# Fitting a minibinder to an HTH asnC-type domain-containing protein

A leucine sits on a loop of the target, its greasy side chain next in sequence to a charged glutamate. It belongs to a site of helices, strands and loops on an HTH asnC-type domain-containing protein, approached here by a 63-residue minibinder.

Target sequence: MITKQEQQLLSILRSNARASISDLARVLNLSRSTVQNRMTKLEQSGVIKGYAVQYGSEYQDNLVSSHVSIKVRQKLTAKTNAELRQVSEVSELYAISGEYDLIAIVQAESLEQLSHILDNIGNLEGVERTNSSVILETKFKR

Starting binder: QSVMGLIRDGLQRGLDFSSRAMGDRVRAYRSPERQRQLLEVFMAIPRYRADAERRLRELEAAQ

Structure prediction before any mutation:
């Protein structure tokens, strides 16, 4: 359970993750040491898992992306989820309905890297089969 | 199911593919040999042929 004051800190960071300790202290009317201790607590507890860059749409269009539908062998679901979590190029993983069990969103810096990642996913012991779609062009994003 | 094969299949479905998008996808391969192979896939499609031939000449001139 996070406190009201921790919620206020998280709200500021959601809009500006680059806010300095001094800025946070000023906005929240707290000492710098209090802010630092709360940041450390939130990070160590896992409420803040980490920080990431959001790319602009033009830069994002230069990366290569694929959606991979994955059929998993029944007894290996937990192992397969854990292995996929370790693949850094898998940015999102969803359990889905229909013919396949999972869909992975894969992003890579090159088509050679993408090919390597798709092969690695298909070779996981728990993966029965895959159906991959390479994103060729972004028509729009909202 | 190879990445090159997936791209070829998508293009053959008649997608309206911009010149910028062609350039982006070719440059997404780091290997000049793979870049050439992809340009040959584009050249097989009449509406892309001239642009792909120009890009292939540029690629070969840079090597």
């Amino acid at each position: 359970m996070i406190t009201k004051q921790e919620q206020q800190l998280l709200s500021i960071l959601r809009s500006n993750a680059r806010a300095s300790i001094s800025d946070l202290a000023r906005v929240l009317n707290l000492s710098r040491s209090t802010v630092q201790n709360r940041m450390t607590k939130l990070e160590q507890s896992g409420v803040i898992k980490g920080y990431a860059v959001q790319y602009g749409s033009e830069y994002q269009d230069n990366l290569v992306s694929s959606h991979v539908s994955i059929k998993v062998r029944q007894k290996l679901t937990a192992k397969t989820n854990a292995e996929l979590r370790q693949v850094s190029e898998v940015s999102e993983l969803y359990a889905i309905s229909g013919e396949y069990d999972l869909i992975a969103i894969v992003q890579a810096e090159s088509l050679e890297q993408l090919s390597h990642i798709l092969d690695n996913i298909g070779n996981l012991e728990g993966v029965e089969r895959t159906n991959s779609s390479v994103i060729l062009e972004t028509k729009f994003k909202r | 199911q190879s990445v090159m094969g997936l791209i070829r299949d998508g293009l053959q479905r008649g997608l309206d593919f911009s010149s910028r998008a062609m350039g982006d996808r070719v440059r997404a391969y780091r290997s000049p040999e793979r870049q050439r192979q992809l340009l040959e896939v584009f050249m097989a499609i009449p509406r892309y042929r001239a642009d792909a031939e120009r890009r292939l000449r540029e690629l070969e001139a840079a090597q």

All structures and binding effects described here are computed, and none is measured. Each trial makes one or two replacements in the parent, the best design up to that point.

## The first helix and the loops

Binder V3 nestles against target L111, L114 and S115, while binder L15 grazes target L136. What does V3D/L15A do? Predicted binding is sharply reduced, and no reliable pose emerges. Burying a charge among leucines is the likely cost, although the two replacements are not separated.

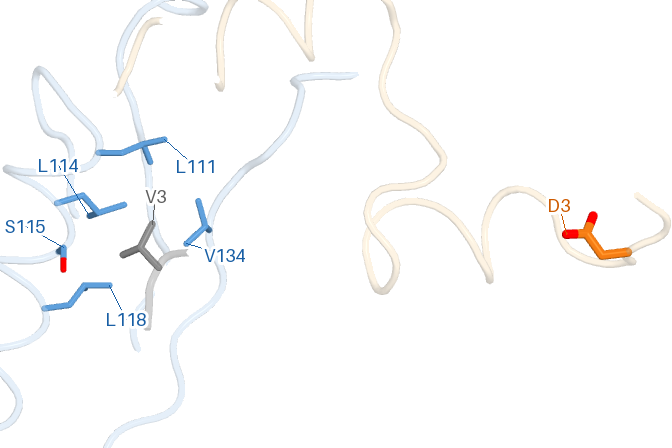
V3D overlaid on the parent's pose, with the old side chain gray, the new one orange, and target residues including L111, L114 and S115 blue. Throughout, dashed lines are the polar contacts of just the one model drawn; the discussion ignores those that don't recur across predictions.

Binder Q1 brushes target T130, and binder Y29 rests on target L111 and E112. How does Q1M/Y29F fare? It comes out behind in the prediction, with its placement uncertain. The tyrosine hydroxyl may matter, but the new methionine could also be responsible.

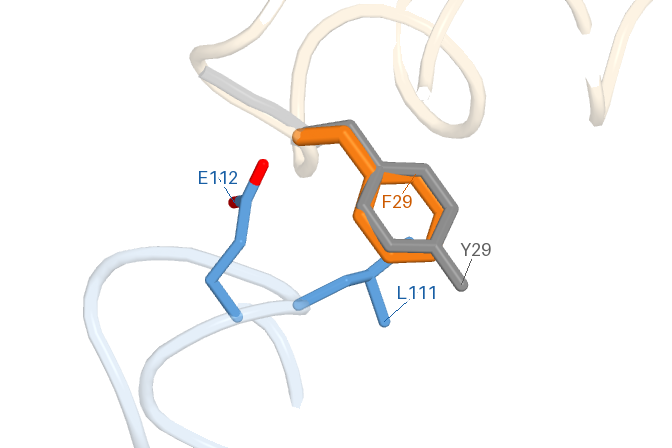
Y29F on the parent's pose, beside target L111 and E112.

What follows from L15H/S18Y, where the binder's leucine skims target L136 and its serine hydrogen-bonds to target E137? The modelled interface deteriorates badly, leaving no dependable pose. A bulky tyrosine probably cannot reproduce serine's short-range bond, though histidine may add to the damage.

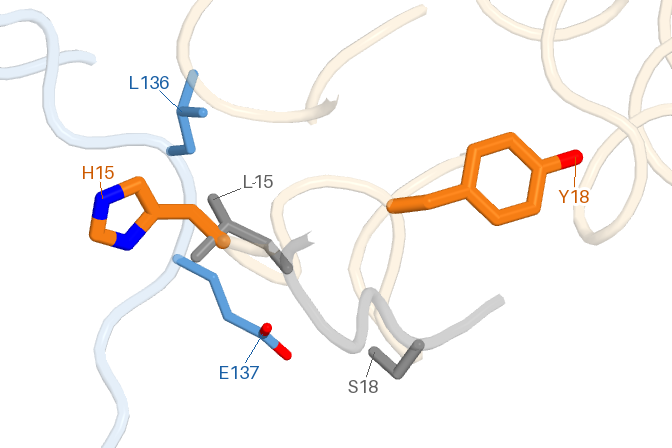
S18Y and L15H on the parent's pose, near target L136 and E137.

Binder S31 hydrogen-bonds through its backbone to target E112. Does S31Y make a difference? Predicted binding is essentially unchanged, so the parent stays. Tyrosine keeps the bond, which needs no particular side chain, and its added packing against E112 brings no evident benefit.

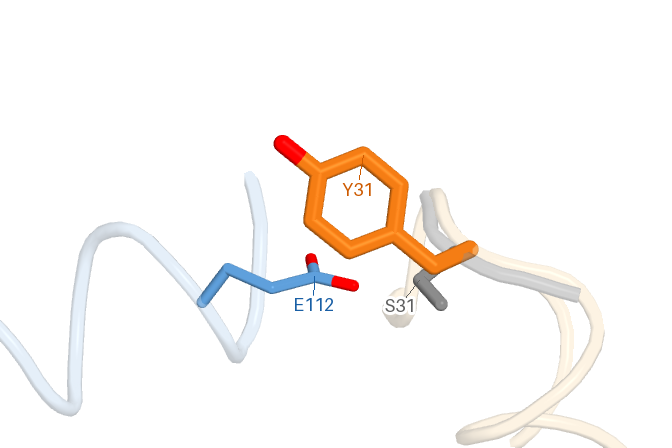
S31Y beside target E112.

Binder R30 lies against target S110 and E112, hydrogen-bonding to E112 and to the backbone of target E109. Binder R34 just reaches E112. What happens with R30L/R34M? The variant falls far behind in the prediction and cannot be placed with confidence. Removing two positive charges beside an acidic patch plausibly explains this.

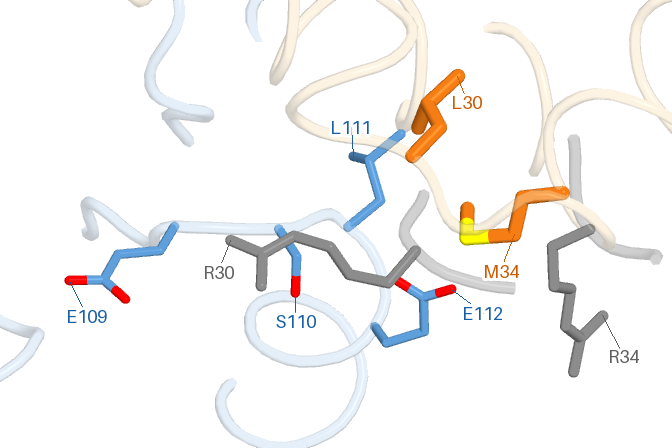
R30L and R34M on the parent's pose, with target E109 through E112.

How about I7V/S31K, given that binder I7 contacts target L111 and L136 and the binder's S31 backbone bonds to target E112? The pair is expected to reduce affinity, and its pose is unsettled. Since position 31 accepts tyrosine, suspicion falls on valine's shorter reach, but lysine is not cleared.

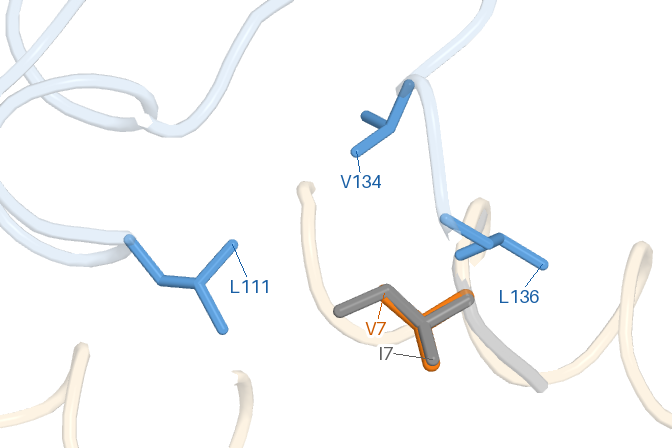
I7V among target L111, V134 and L136.

I7M/L15D replaces that same isoleucine and the binder leucine at the edge of target L136. Where does this pair land? It comes out about level in the prediction and is not kept. Binder M7 touches L136 but not target L111. Binder D15 forms a salt bridge with target K139, while binder D16 loses its backbone bond to that lysine, so gains and losses may cancel.

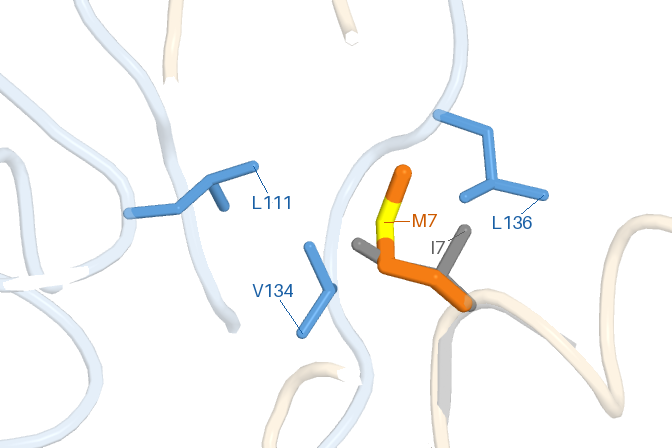
I7M with target L111, V134 and L136.

## Around the target's loops and strand

Binder R20 makes only glancing contact with target D61. What comes of R20Y? Predicted binding is reduced, without a trustworthy pose. So faint a contact explains little, though arginine's charge may suit this acidic neighborhood even at a distance.

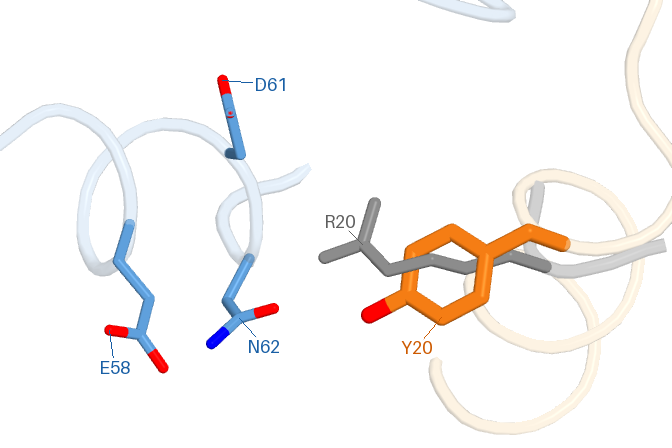
R20Y near target E58, D61 and N62.

Binder F17 leans on target L136 and E137. How does the interface respond to F17V? The modelled interface improves, and this variant becomes the parent. V17 still meets L136, and binder S18 gains a backbone hydrogen bond to E137, although binder I7 loses contact with target L111. The smaller side chain may let the binder's loop settle into a better bonding position.

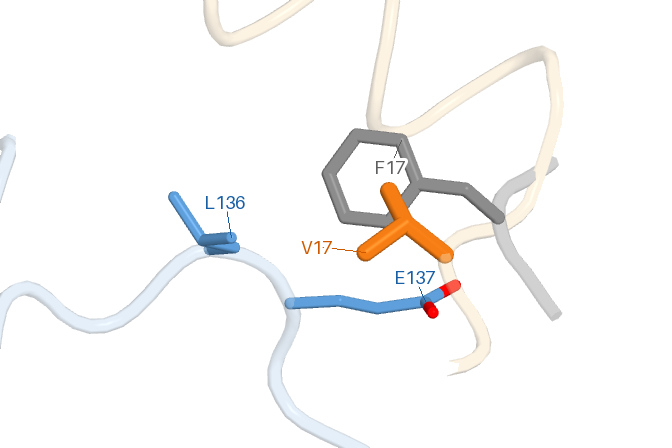
F17V against target L136 and E137.

Binder I7 now rests on target L136, and binder A21 on target E137. What is the effect of I7A/A21N? Predicted binding drops steeply, and no convincing pose remains. Alanine could leave a hydrophobic gap at position 7, asparagine could crowd position 21, or both.

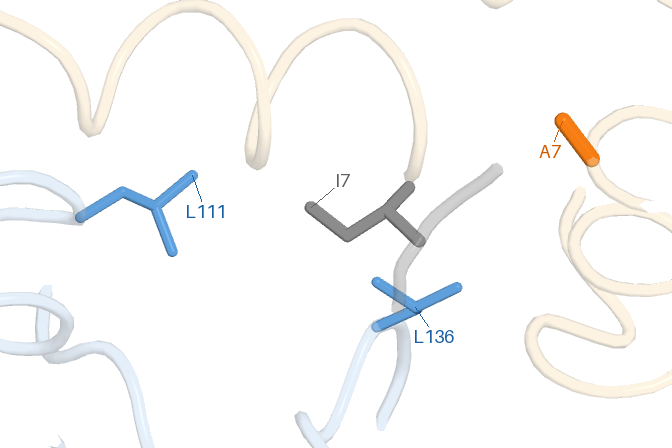
I7A on the parent's pose, with target L111 and L136.

What does L6H do where the binder's leucine covers target strand residues S132 and V134? It is expected to reduce affinity greatly, and the binder's placement becomes uncertain. This replacement acts alone, suggesting that a rigid, polar ring is a poor substitute for leucine against the target's valine.

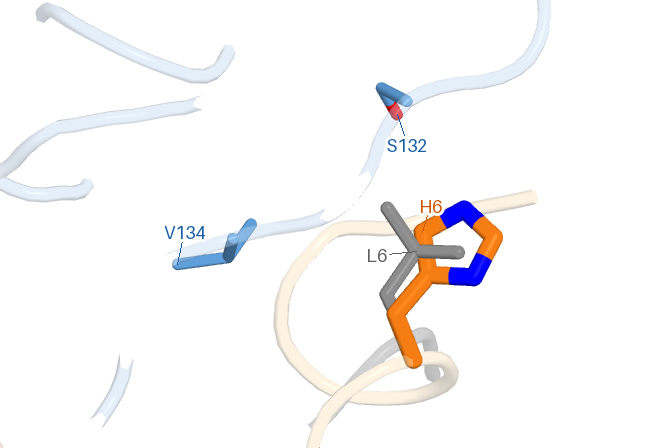
L6H beside target S132 and V134.

## The second helix and the loop beyond

Binder D24 has no consistent partner on the target. What if D24K reverses its charge? The variant comes out behind in the prediction. The lysine only brushes target D61 and N62, and these contacts do not account for the loss.

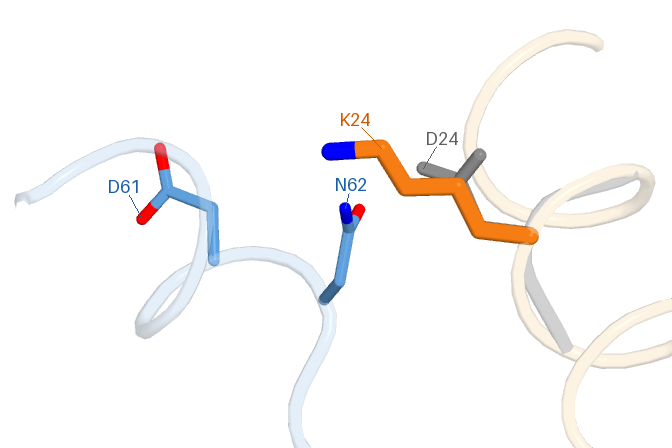
D24K near target D61 and N62.

Binder R25 lies against target L136 and hydrogen-bonds to its backbone. What happens when D24K/R25L replaces it along with the unengaged aspartate? Predicted binding is improved, and both replacements pass into the parent. Binder K24 now bonds to the backbones of target D61 and L63 and rests against target N62, while binder L25 keeps the L136 contact. Binder I7 regains target L111, and binder R30 trades a salt bridge with target E109 for packing against target E112.

The lysine that loses ground alone is thus part of a gain when leucine sits beside it. Perhaps removing the neighboring positive charge lets it reach the target's backbone oxygens. R25L is not tested by itself.

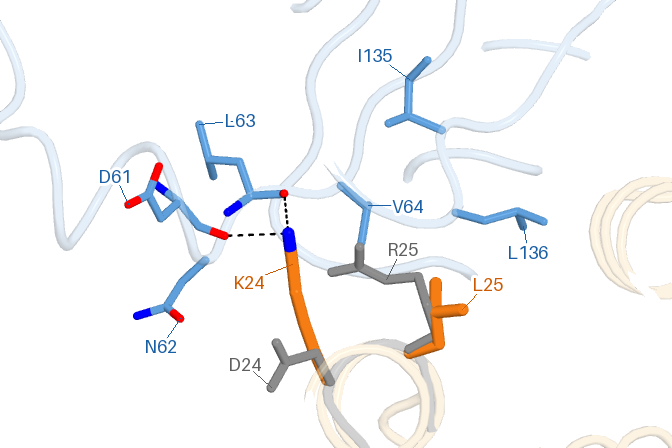
R25L and D24K with target D61, N62, L63 and L136.

The ring of binder Y29 spans target L111 and E112. How does Y29N compare? The modelled interface deteriorates. Asparagine touches only L111, and binder S31 loses its backbone bond to E112, even as binder R30 recovers its salt bridge with target E109. The large ring probably helps hold this loop in place.

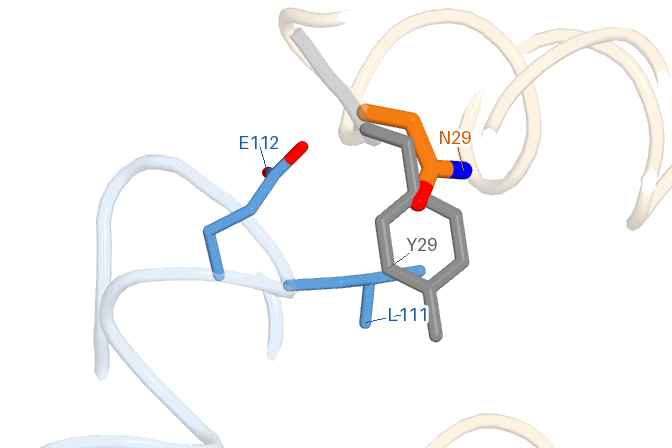
Y29N beside target L111 and E112.

Binder K24 bonds to the backbones of target D61 and L63, while binder A28 touches target L111 and shares a backbone-to-backbone bond with it. What does K24M/A28Q bring? It is expected to reduce affinity. Binder Q28 keeps the L111 contacts, meets target V64 and bonds to the L63 backbone, but binder M24 merely rests on D61. Losing lysine's hydrogen bonds may outweigh glutamine's additions, though either replacement could be at fault.

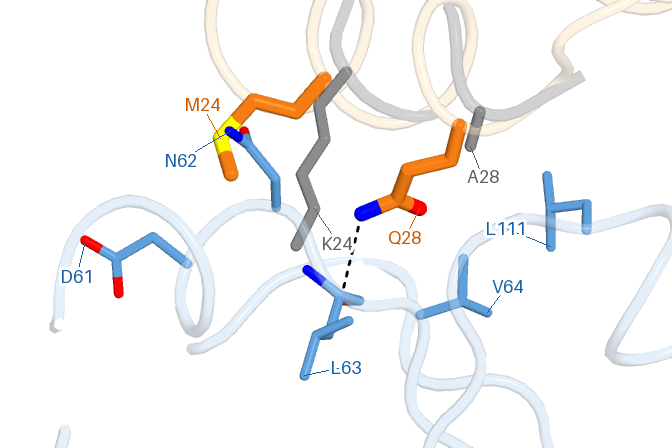
A28Q and K24M with target D61, L63, V64 and L111.

## The target's strand and the loop that follows

Binder L6 sits over target S132 and V134. What changes with L6N? Predicted binding is reduced, even though asparagine hydrogen-bonds to the backbone of both residues and still touches V134. A polar group must shed water to make such bonds, and they probably do not repay the loss of leucine's hydrophobic surface. The histidine result fits the same preference.

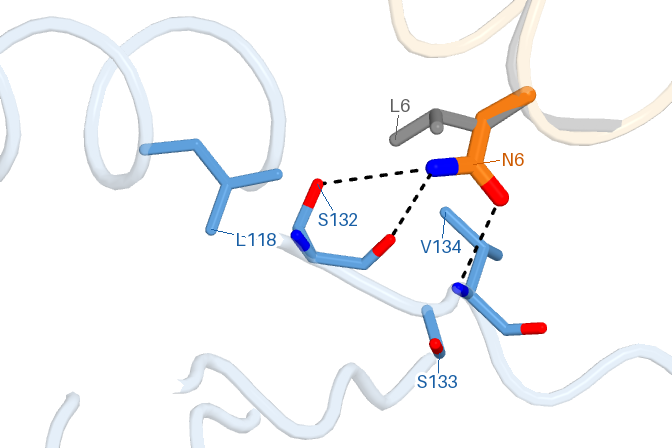
L6N with target L118, S132, S133 and V134.

Binder G10 only grazes target L136, and binder L15 has no steady contact in this parent. Does G10A/L15A shift the balance? It comes out ahead in the prediction and becomes the parent. Both alanines lightly touch L136, and binder D16 gains a salt bridge with target K139, while binder I7 and L11 lose their packing against target L111 and L136, respectively. Alanine may steady the helix at position 10 or let the loop adjust at position 15, but neither replacement can take sole credit.

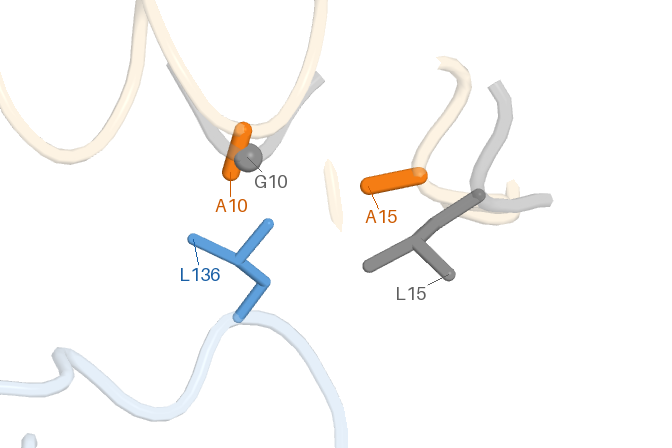
G10A and L15A near target L136.

The methyl group of binder A21 meets target E137. What does the larger side chain of A21I do? The modelled interface deteriorates. Isoleucine keeps that contact, but binder D16 loses both its links to target K139, and binder V17 leaves target L136. The branched side chain seems to push the neighboring loop out of position.

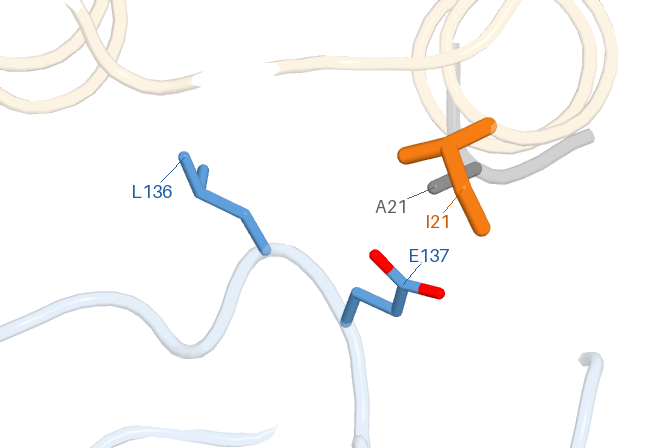
A21I beside target L136 and E137.

And what of A21R/Y29F, which replaces that alanine and the binder tyrosine lying on target L111 and E112? It comes out behind in the prediction. Binder F29 keeps both contacts, and binder R21 touches target E137 and bonds to the backbones of target D61 and L136. Binder K24, however, loses its hold on target D61, N62 and L63. Arginine may displace the lysine, although the missing tyrosine hydroxyl could also contribute.

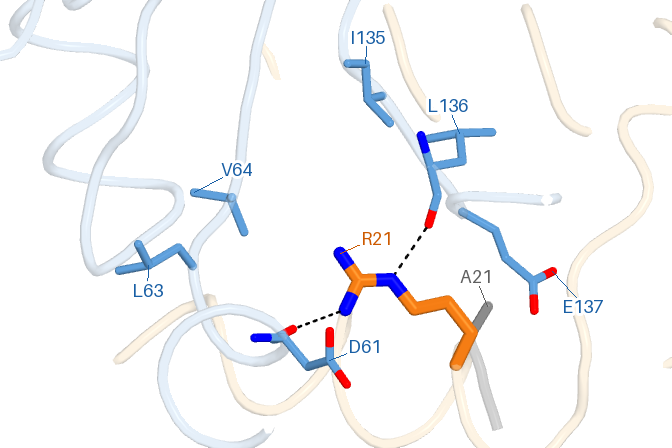
A21R with target D61, L63, L136 and E137.

## The interface as a whole

The best design carries G10A/L15A/F17V/D24K/R25L. It comes out far ahead of the start in the prediction, with a confidently modelled interface.

Its sequence: QSVMGLIRDALQRGADVSSRAMGKLVRAYRSPERQRQLLEVFMAIPRYRADAERRLRELEAAQ

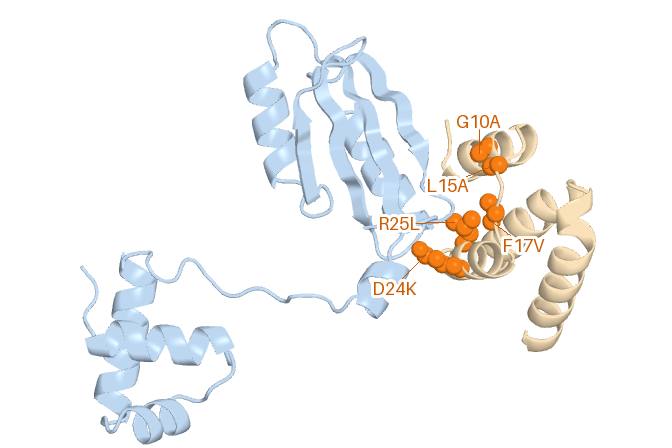
The final complex, with the target pale blue, the binder pale orange, and side chains that differ from the start as orange spheres.

The predictions favor hydrophobic side chains over the target's leucines and valine: binder V3 against target L111 and L114, binder L6 against target V134, and binder I7, V17 and L25 around target L136. Binder A28 and Y29 cover target L111, with the tyrosine ring extending to target E112.

Around that core, they favor well-placed polar groups. Binder D16 pairs with target K139, binder S18 bonds to target E137, and binder K24, when accompanied by L25, reaches the backbones of target D61 and L63. Binder R30 and R34 sit against target E112, which also accepts bonds from the binder's backbone. Compact residues suit binder positions 17 and 21, as does the pair of alanines at 10 and 15.

The predictions argue against polar residues at binder position 6, bulk at 21, tyrosine at 20 and loss of the ring at 29. Paired replacements also suggest avoiding a charge at 3, a shorter side chain at 7, a large ring at 18 and removal of the arginines at 30 and 34. New hydrogen bonds appear to offer little when they cost hydrophobic packing or displace bonds already in place.